The starting design was a 118-residue nanobody (VHH), modelled against a Mycolicibacterium protein annotated as a YjjI family glycine radical enzyme, possibly just one domain of it. All structures and binding effects described here were calculated, and none was measured. Numbering runs sequentially along each chain, without an antibody scheme.

Target: MNTNDVAVLPDGNGGYTIQVVRRPGLAHSGERFAEASVHDCLQRLVVLRDAGVAVPKQQINWFADRSAGQAAVLGW

Starting design: EVQLVESGGGLVQPGGSLRLSCAASGYTNSIVRYGWYRQAPGKGREFVAAIVNGGRTYYADSVKGRFTISRDNSKNTVYLQMNSLRAEDTAVYYCAALSTERGLKHYWGQGTQVTVSS

Co-folded model of the target and the binder:
């Protein structure tokens, strides 16, 4: 059972690059997503998980936490 | 689906206190964040406070030190303790929940009116 099919790296500008592992049969296999904000990254990770990509719950929770901090500033 | 029901609003004098409650029901296991928002007449909806799964809390600058968000997991209920109320706190207060059950979705209650007036 795969526990993590994504690599998430900060881009230095407040956004993130999300890389899906390359594996036959995996939805979004090998795809890369550039997301400009913590909220957009959270949304991308949830979409990937719903499509069958293994995204750790802890990673989703981490982005949900950080997006709450941005909500205090940005009104989310 | 998640249902949220707010209560505890009312009329209070400046300097007074109120405690708002938000009862959550339905599929609550995928909620990653609860929050309180408010909307005054003629204005946009404004963030007030949030509590995340780990218990960390966040507040708008305008309410820091006066408002406290908390959660009772045994009752699926989120609270907003509002102290030192001011006229500018007058608004409809909405409970919100961010769910990851199916996509990333916000659920909103119907709101509870808070009026701070002499």

The binder sat across two helical stretches of the target. CDR3 lay along the first, from target Leu42 to Asp50, while CDR1 and CDR2 covered the second, around Ala64, Asp65 and Ala68. In the binder's framework, Phe47 rested on target Ala71 and Ala72, and Tyr37 met Trp76, the loop residue ending the target sequence.

The first mutant was R33I+T100I+H106K. In CDR1, Arg33 had hydrogen-bonded to target Ser67 and leaned on Ala68. In CDR3, Thr100 had touched target Val46 and made a backbone bond to Arg49, while His106 had no stable partner. The combination was predicted to be beneficial and became the working design. Ile33 lay against Ala68 and Trp76, Ile100 kept the threonine's contacts, and Lys106 bonded to the Trp76 backbone as Tyr37 stopped doing so. Better nonpolar coverage may have helped, though no edit was tested alone.

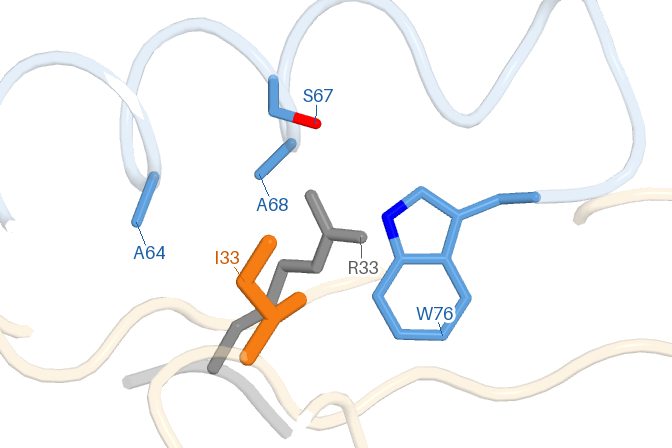
R33I near target Ala64, Ser67, Ala68 and Trp76, with the old side chain gray, the new one orange and target residues blue. These views use one predicted model apiece and draw its polar contacts as dashes; the text counts only contacts that most of the models share.

Next came Y34S+E101R+K105R. Binder Tyr34 and Lys105 had no lasting contacts, and Glu101 bonded through its backbone to target Arg49. The mutant was predicted to be neutral and was not kept. Arg101 only grazed Arg49 and Asp50, and the other new residues stayed clear, suggesting that these side chains contributed little.

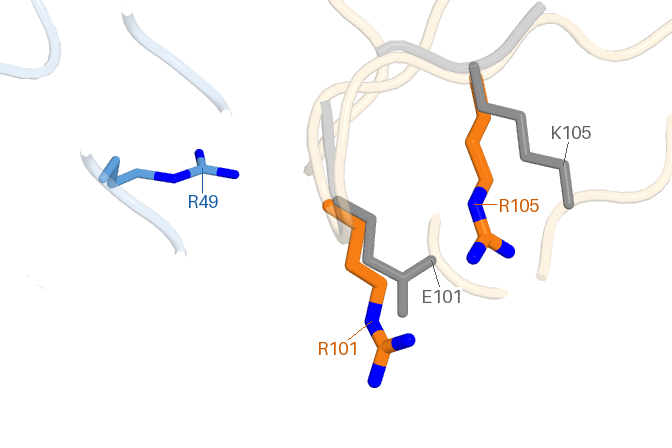
E101R and K105R with target Arg49.

V32P+A97W+I100D replaced Val32, which rested on target Ala64, Ala97, which brushed Trp76, and Ile100, which covered Val46. It was strongly disfavored by the calculation and dropped. No reliable binding arrangement emerged, so the cause is uncertain. Proline restricts the backbone, tryptophan needs far more room than alanine, and aspartate is a poor partner for valine.

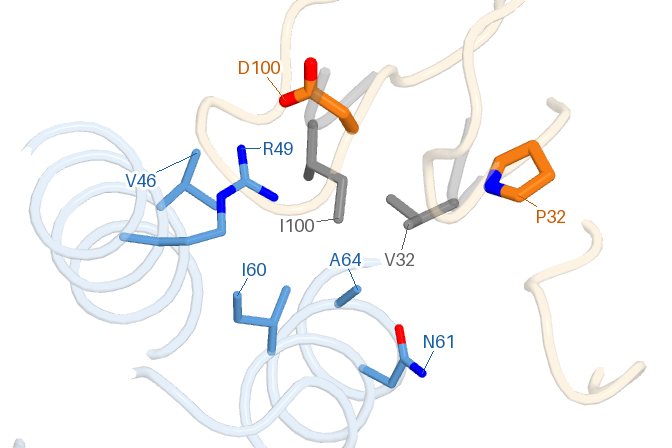
I100D and V32P overlaid on the working design's pose, near target Val46, Arg49, Asn61 and Ala64.

G103S altered a CDR3 glycine whose backbone hydrogen-bonded to target Asp50. This edit was expected to hurt, so glycine stayed. Ser103 lost the bond and only skimmed Val46 and Asp50. The loop probably needed glycine's small size or backbone freedom to approach the helix closely.

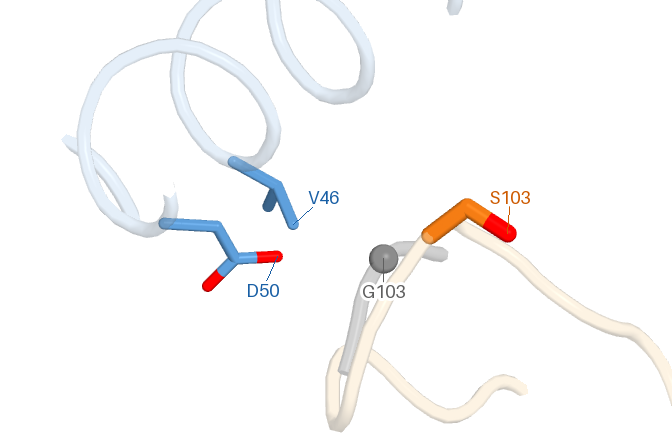
G103S beside target Val46 and Asp50.

In L98K+L104Y, both edits removed CDR3 leucines, Leu98 from against target Trp76 and Leu104 from against Leu42 and Gln43. The pair was predicted to destabilize the complex severely and was discarded. The model could not place this mutant with confidence. Charge in a nonpolar contact, an oversized ring, or both could have been responsible.

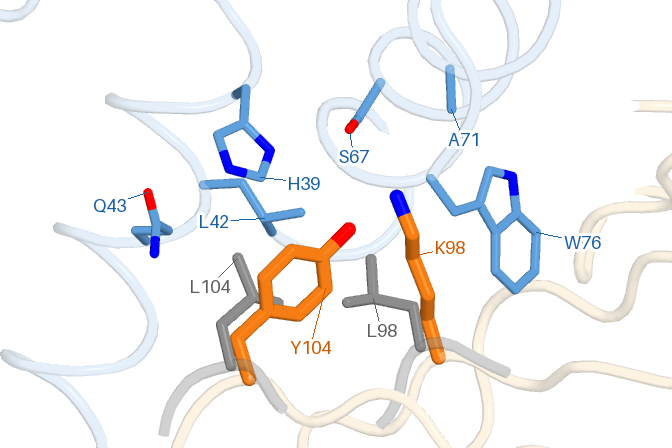
L104Y and L98K among target His39, Leu42, Gln43 and Trp76.

V52S changed a CDR2 valine that lay against target Asp65. The calculation favored it, and Ser52 joined the working design. Its hydroxyl hydrogen-bonded to Asp65, as did the backbone of binder Gly54. Elsewhere, Leu104 reached target Val46 and Lys106 bonded to the Gly75 backbone. The gain likely came from giving a carboxylate a hydrogen-bond donor where it had faced only hydrocarbon.

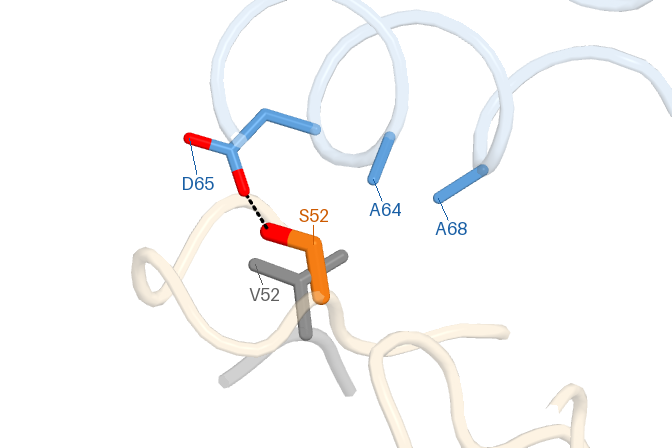
V52S with target Ala64, Asp65 and Ala68.

S52D+R56K+L98D replaced that serine, along with Arg56, which lay on target Asp65 near Arg66, and Leu98, now in light contact with Leu42. It was predicted to be highly deleterious and was set aside. No dependable model of the complex resulted. Asp52 would plausibly repel Asp65, and Asp98 would bring charge to a nonpolar patch, but their effects could not be separated from that of Lys56.

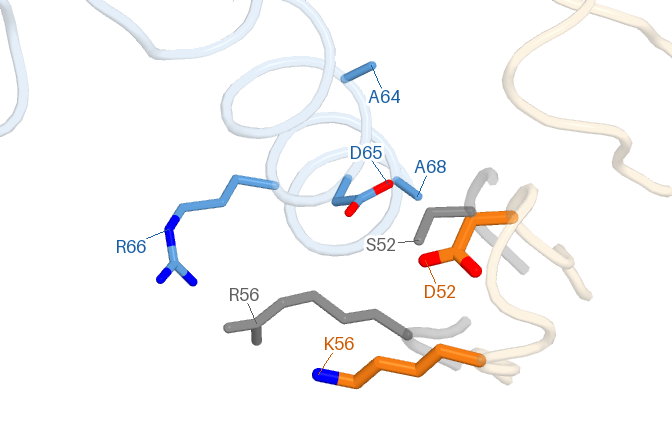
S52D and R56K near target Asp65 and Arg66.

The next mutant was I33L+L104F+K106Y. Ile33 had touched target Ser67 and Ala68, Leu104 had covered Leu42, Gln43 and Val46, and Lys106 had bonded to the Gly75 backbone. These edits were expected to hurt considerably and were not adopted. Yet Leu33 kept the same neighbors, Phe104 added His39, and Tyr106 exchanged the Gly75 bond for one to His39. The contacts did not explain the loss, a reminder that touching more of the target need not mean fitting it better.

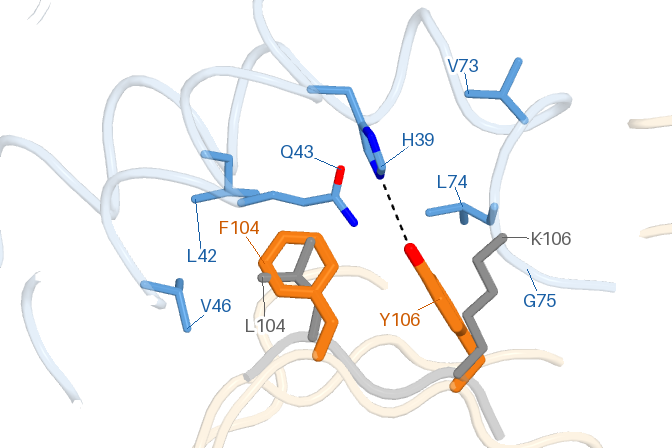
L104F and K106Y with target His39, Leu42, Gln43, Val46 and Gly75.

G54L+Y58D edited CDR2. Gly54 had bonded through its backbone to target Asp65, and Tyr58 had bonded to the Asp65 backbone while lying over Ala68 and Gly69. The pair was predicted to stabilize the complex and was carried forward. Leu54 rested on Asp65, and Asp58 hydrogen-bonded to the backbone of Ala71 and Ala72. Binder Arg56 regained a salt bridge to Asp65 that it had made at the start, and Ala50 met Trp76. The carboxylate at 58 may have satisfied exposed backbone NH groups, though Leu54 could share the credit.

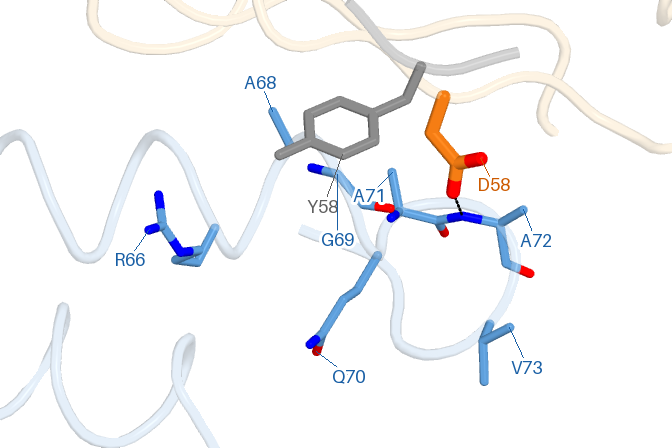
Y58D alongside target Ala68, Gly69, Ala71 and Ala72.

I33L+G35A edited CDR1, where Ile33 contacted target Ser67, Ala68 and Trp76, and Gly35 just reached Trp76. The calculation strongly disfavored this mutant, leaving the working design unchanged. Leu33 lost Ser67 and Ala35 pressed on Trp76, while binder Ala50 lost Trp76 and Asp58 lost its bonds to the target backbone. The added methyl or the different branching of leucine may have nudged the partners out of register.

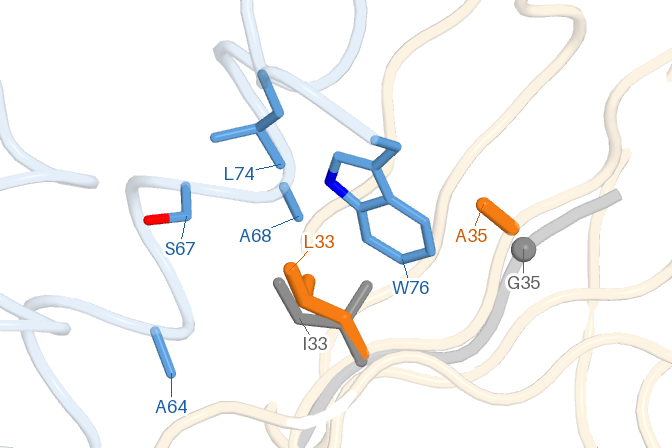
I33L and G35A with target Ser67, Ala68 and Trp76.

D58G+G103S+L104Y changed Asp58, bonded to target Ala71 and Ala72, Gly103, bonded to Asp50, and Leu104, seated on Leu42, Gln43 and Val46. A large destabilization was predicted, and none of the edits was kept. Gly58 made a backbone bond to Ala68 instead, Ser103 again lost the Asp50 bond, and Tyr104 gained His39 but left Val46. G103S had been unfavorable alone, and losing the Asp58 bonds probably compounded it.

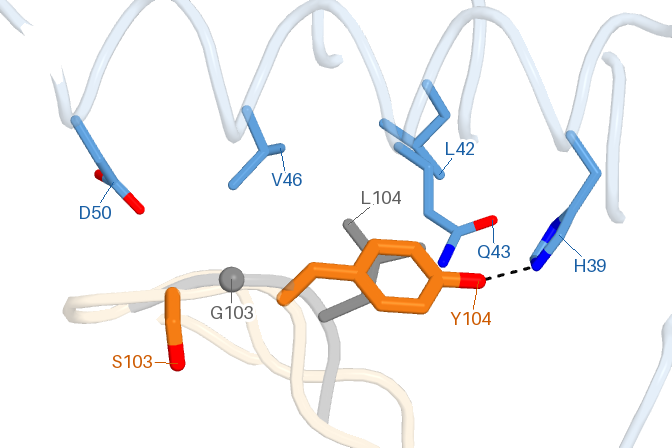
L104Y and G103S near target His39, Leu42, Gln43, Val46 and Asp50.

N29D+Y34Q involved Asn29, which had no regular target contact, and Tyr34, which lightly touched Trp76. It was expected to make little difference and was not retained. Asp29 came just within reach of target Lys57, and Gln34 brushed Trp76 as before. Both positions appeared peripheral to the interface.

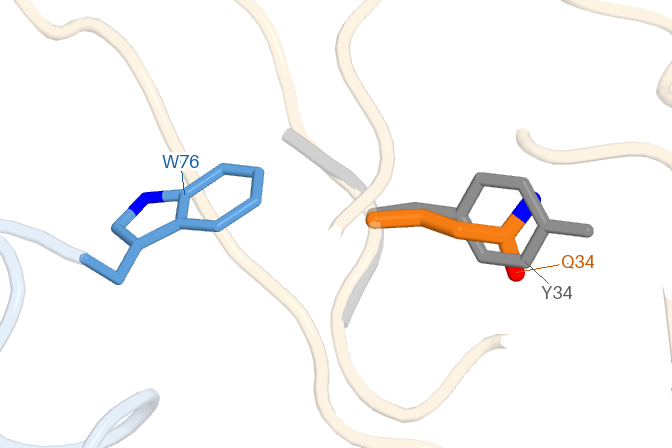
Y34Q beside target Trp76.

Y34G+R56L+R102Y replaced Tyr34, the salt-bridging Arg56, and Arg102, which lay at the fringe of target Arg49 and Asp50. The mutant was predicted to be strongly deleterious and was rejected. Leu56 still lay on Asp65 and Gly69 but could not pair with the acid, while the other contacts remained faint. The missing salt bridge was a likely cause, although glycine at 34 might also have loosened the binder's fold.

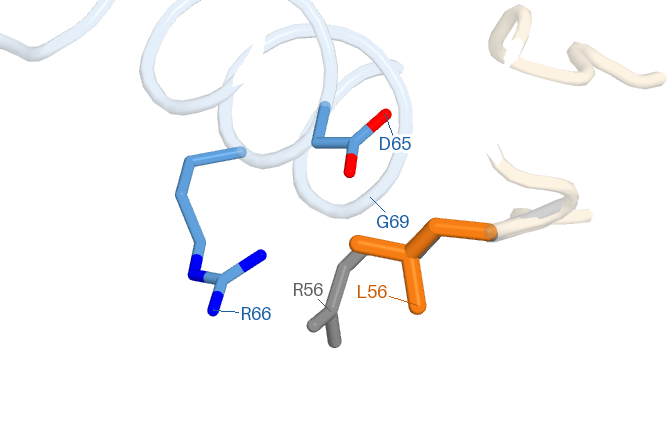
R56L with target Asp65, Arg66 and Gly69.

In L54E+L98F, the outgoing leucines had rested on target Asp65 and Trp76, respectively. The edits were expected to help, and both entered the working design. Phe98 spanned His39 and Trp76, binder Leu104 also reached His39, and Tyr37 recovered its bond to the Trp76 backbone, though some other contacts lapsed. An aromatic ring plausibly suited the space between two target rings. Glu54 stayed against Asp65 despite their like charges, so its contribution was unclear.

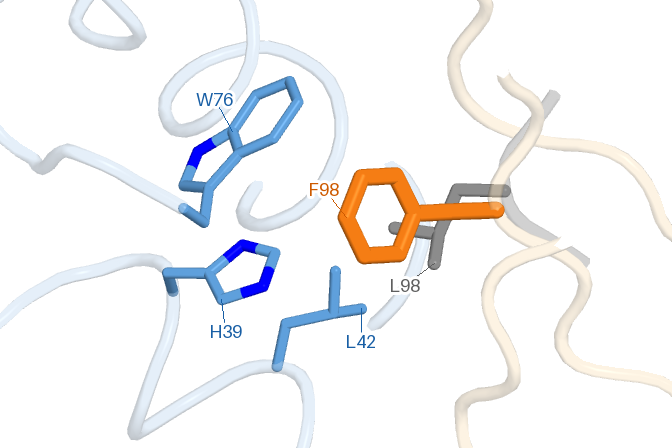
L98F with target His39, Leu42 and Trp76.

V32S changed the CDR1 valine lying on target Ala64. It was expected to hurt badly, and valine was retained. No trustworthy placement was found for the mutant. Together with the earlier proline-containing mutant, this suggested that valine's branched, nonpolar shape mattered, either for covering Ala64 or for organizing CDR1.

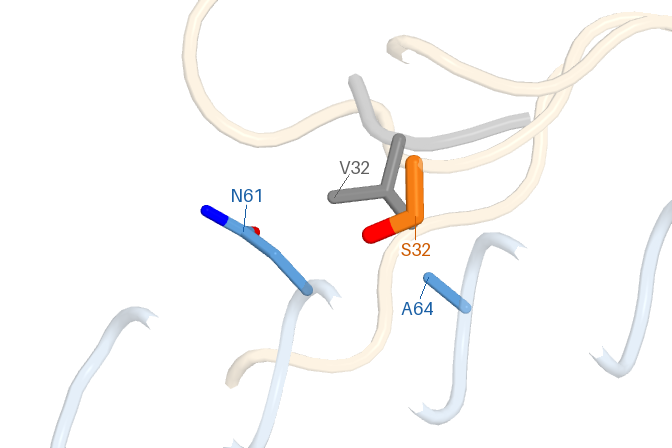
V32S overlaid on the working design's pose, near target Asn61 and Ala64.

D58N replaced the aspartate that touched target Gly69 and Gln70 and bonded to the backbone of Ala71 and Ala72. The calculation disfavored it heavily, so aspartate remained. Asn58 kept only Gly69, and binder Ala50 lost Trp76. Since the two side chains are nearly the same size, the charged carboxylate, a stronger hydrogen-bond acceptor than an amide, was probably what counted.

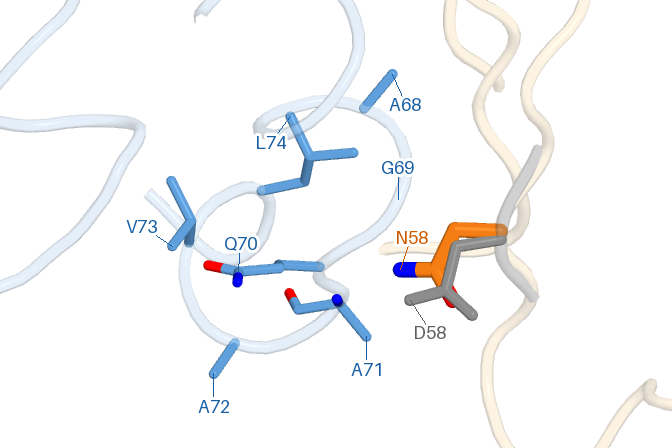
D58N near target Gly69, Gln70, Ala71 and Ala72.

F98Y added a hydroxyl to the ring contacting target His39 and Trp76. It was predicted to be deleterious and was not taken up. Tyr98 kept both neighbors, but binder Lys106 lost its bond to the Trp76 backbone. The hydroxyl gained no hydrogen bond to the target and may have crowded the site.

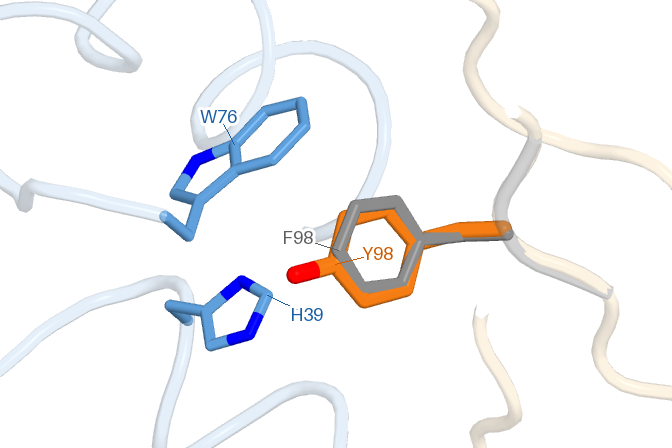
F98Y with target His39 and Trp76.

The best design overall therefore carried R33I+V52S+G54E+Y58D+L98F+T100I+H106K. It was predicted to bind far better than the starting design, with a confidently modelled interface.

Final design: EVQLVESGGGLVQPGGSLRLSCAASGYTNSIVIYGWYRQAPGKGREFVAAISNEGRTDYADSVKGRFTISRDNSKNTVYLQMNSLRAEDTAVYYCAAFSIERGLKKYWGQGTQVTVSS

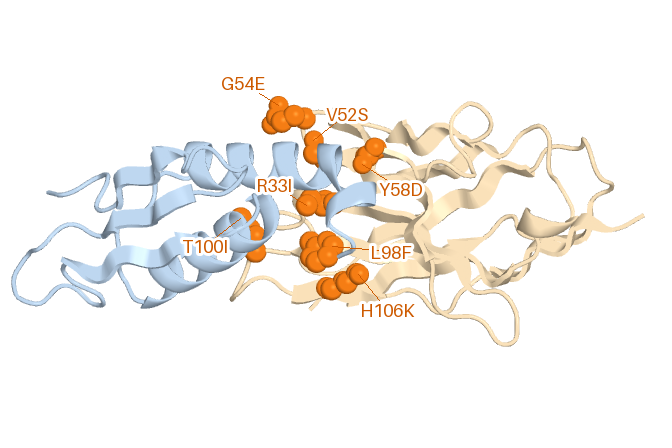
The final complex, with the target pale blue, the binder pale orange and side chains that differ from the start as orange spheres.

Against this target, the predictions favor well-fitted nonpolar contacts held in place by precise polar ones. The clearest preferences, each tested by a single edit, are binder Val32 on target Ala64, a small hydroxyl at 52 for Asp65, a carboxylate at 58 for the backbone of Ala71 and Ala72, phenylalanine over tyrosine at 98 between His39 and Trp76, and glycine at 103 beside Asp50. Combined edits give more tentative support to Ile33 over Ala68 and Trp76, Arg56 paired with Asp65, Ile100 on Val46, Leu104 on Leu42 and Gln43, and Lys106 at the Trp76 backbone. Framework Tyr37 and Phe47 also sit in the interface but were never varied.

The calculations argue against serine at 32 or 103 and asparagine at 58. Less certainly, they also disfavor charge at 52, 98 or 100, leucine at 33, aromatic rings at 104, and added bulk at 35 or 97. Positions 29, 101 and 105 appear more forgiving, but the edits tried there brought no predicted gain.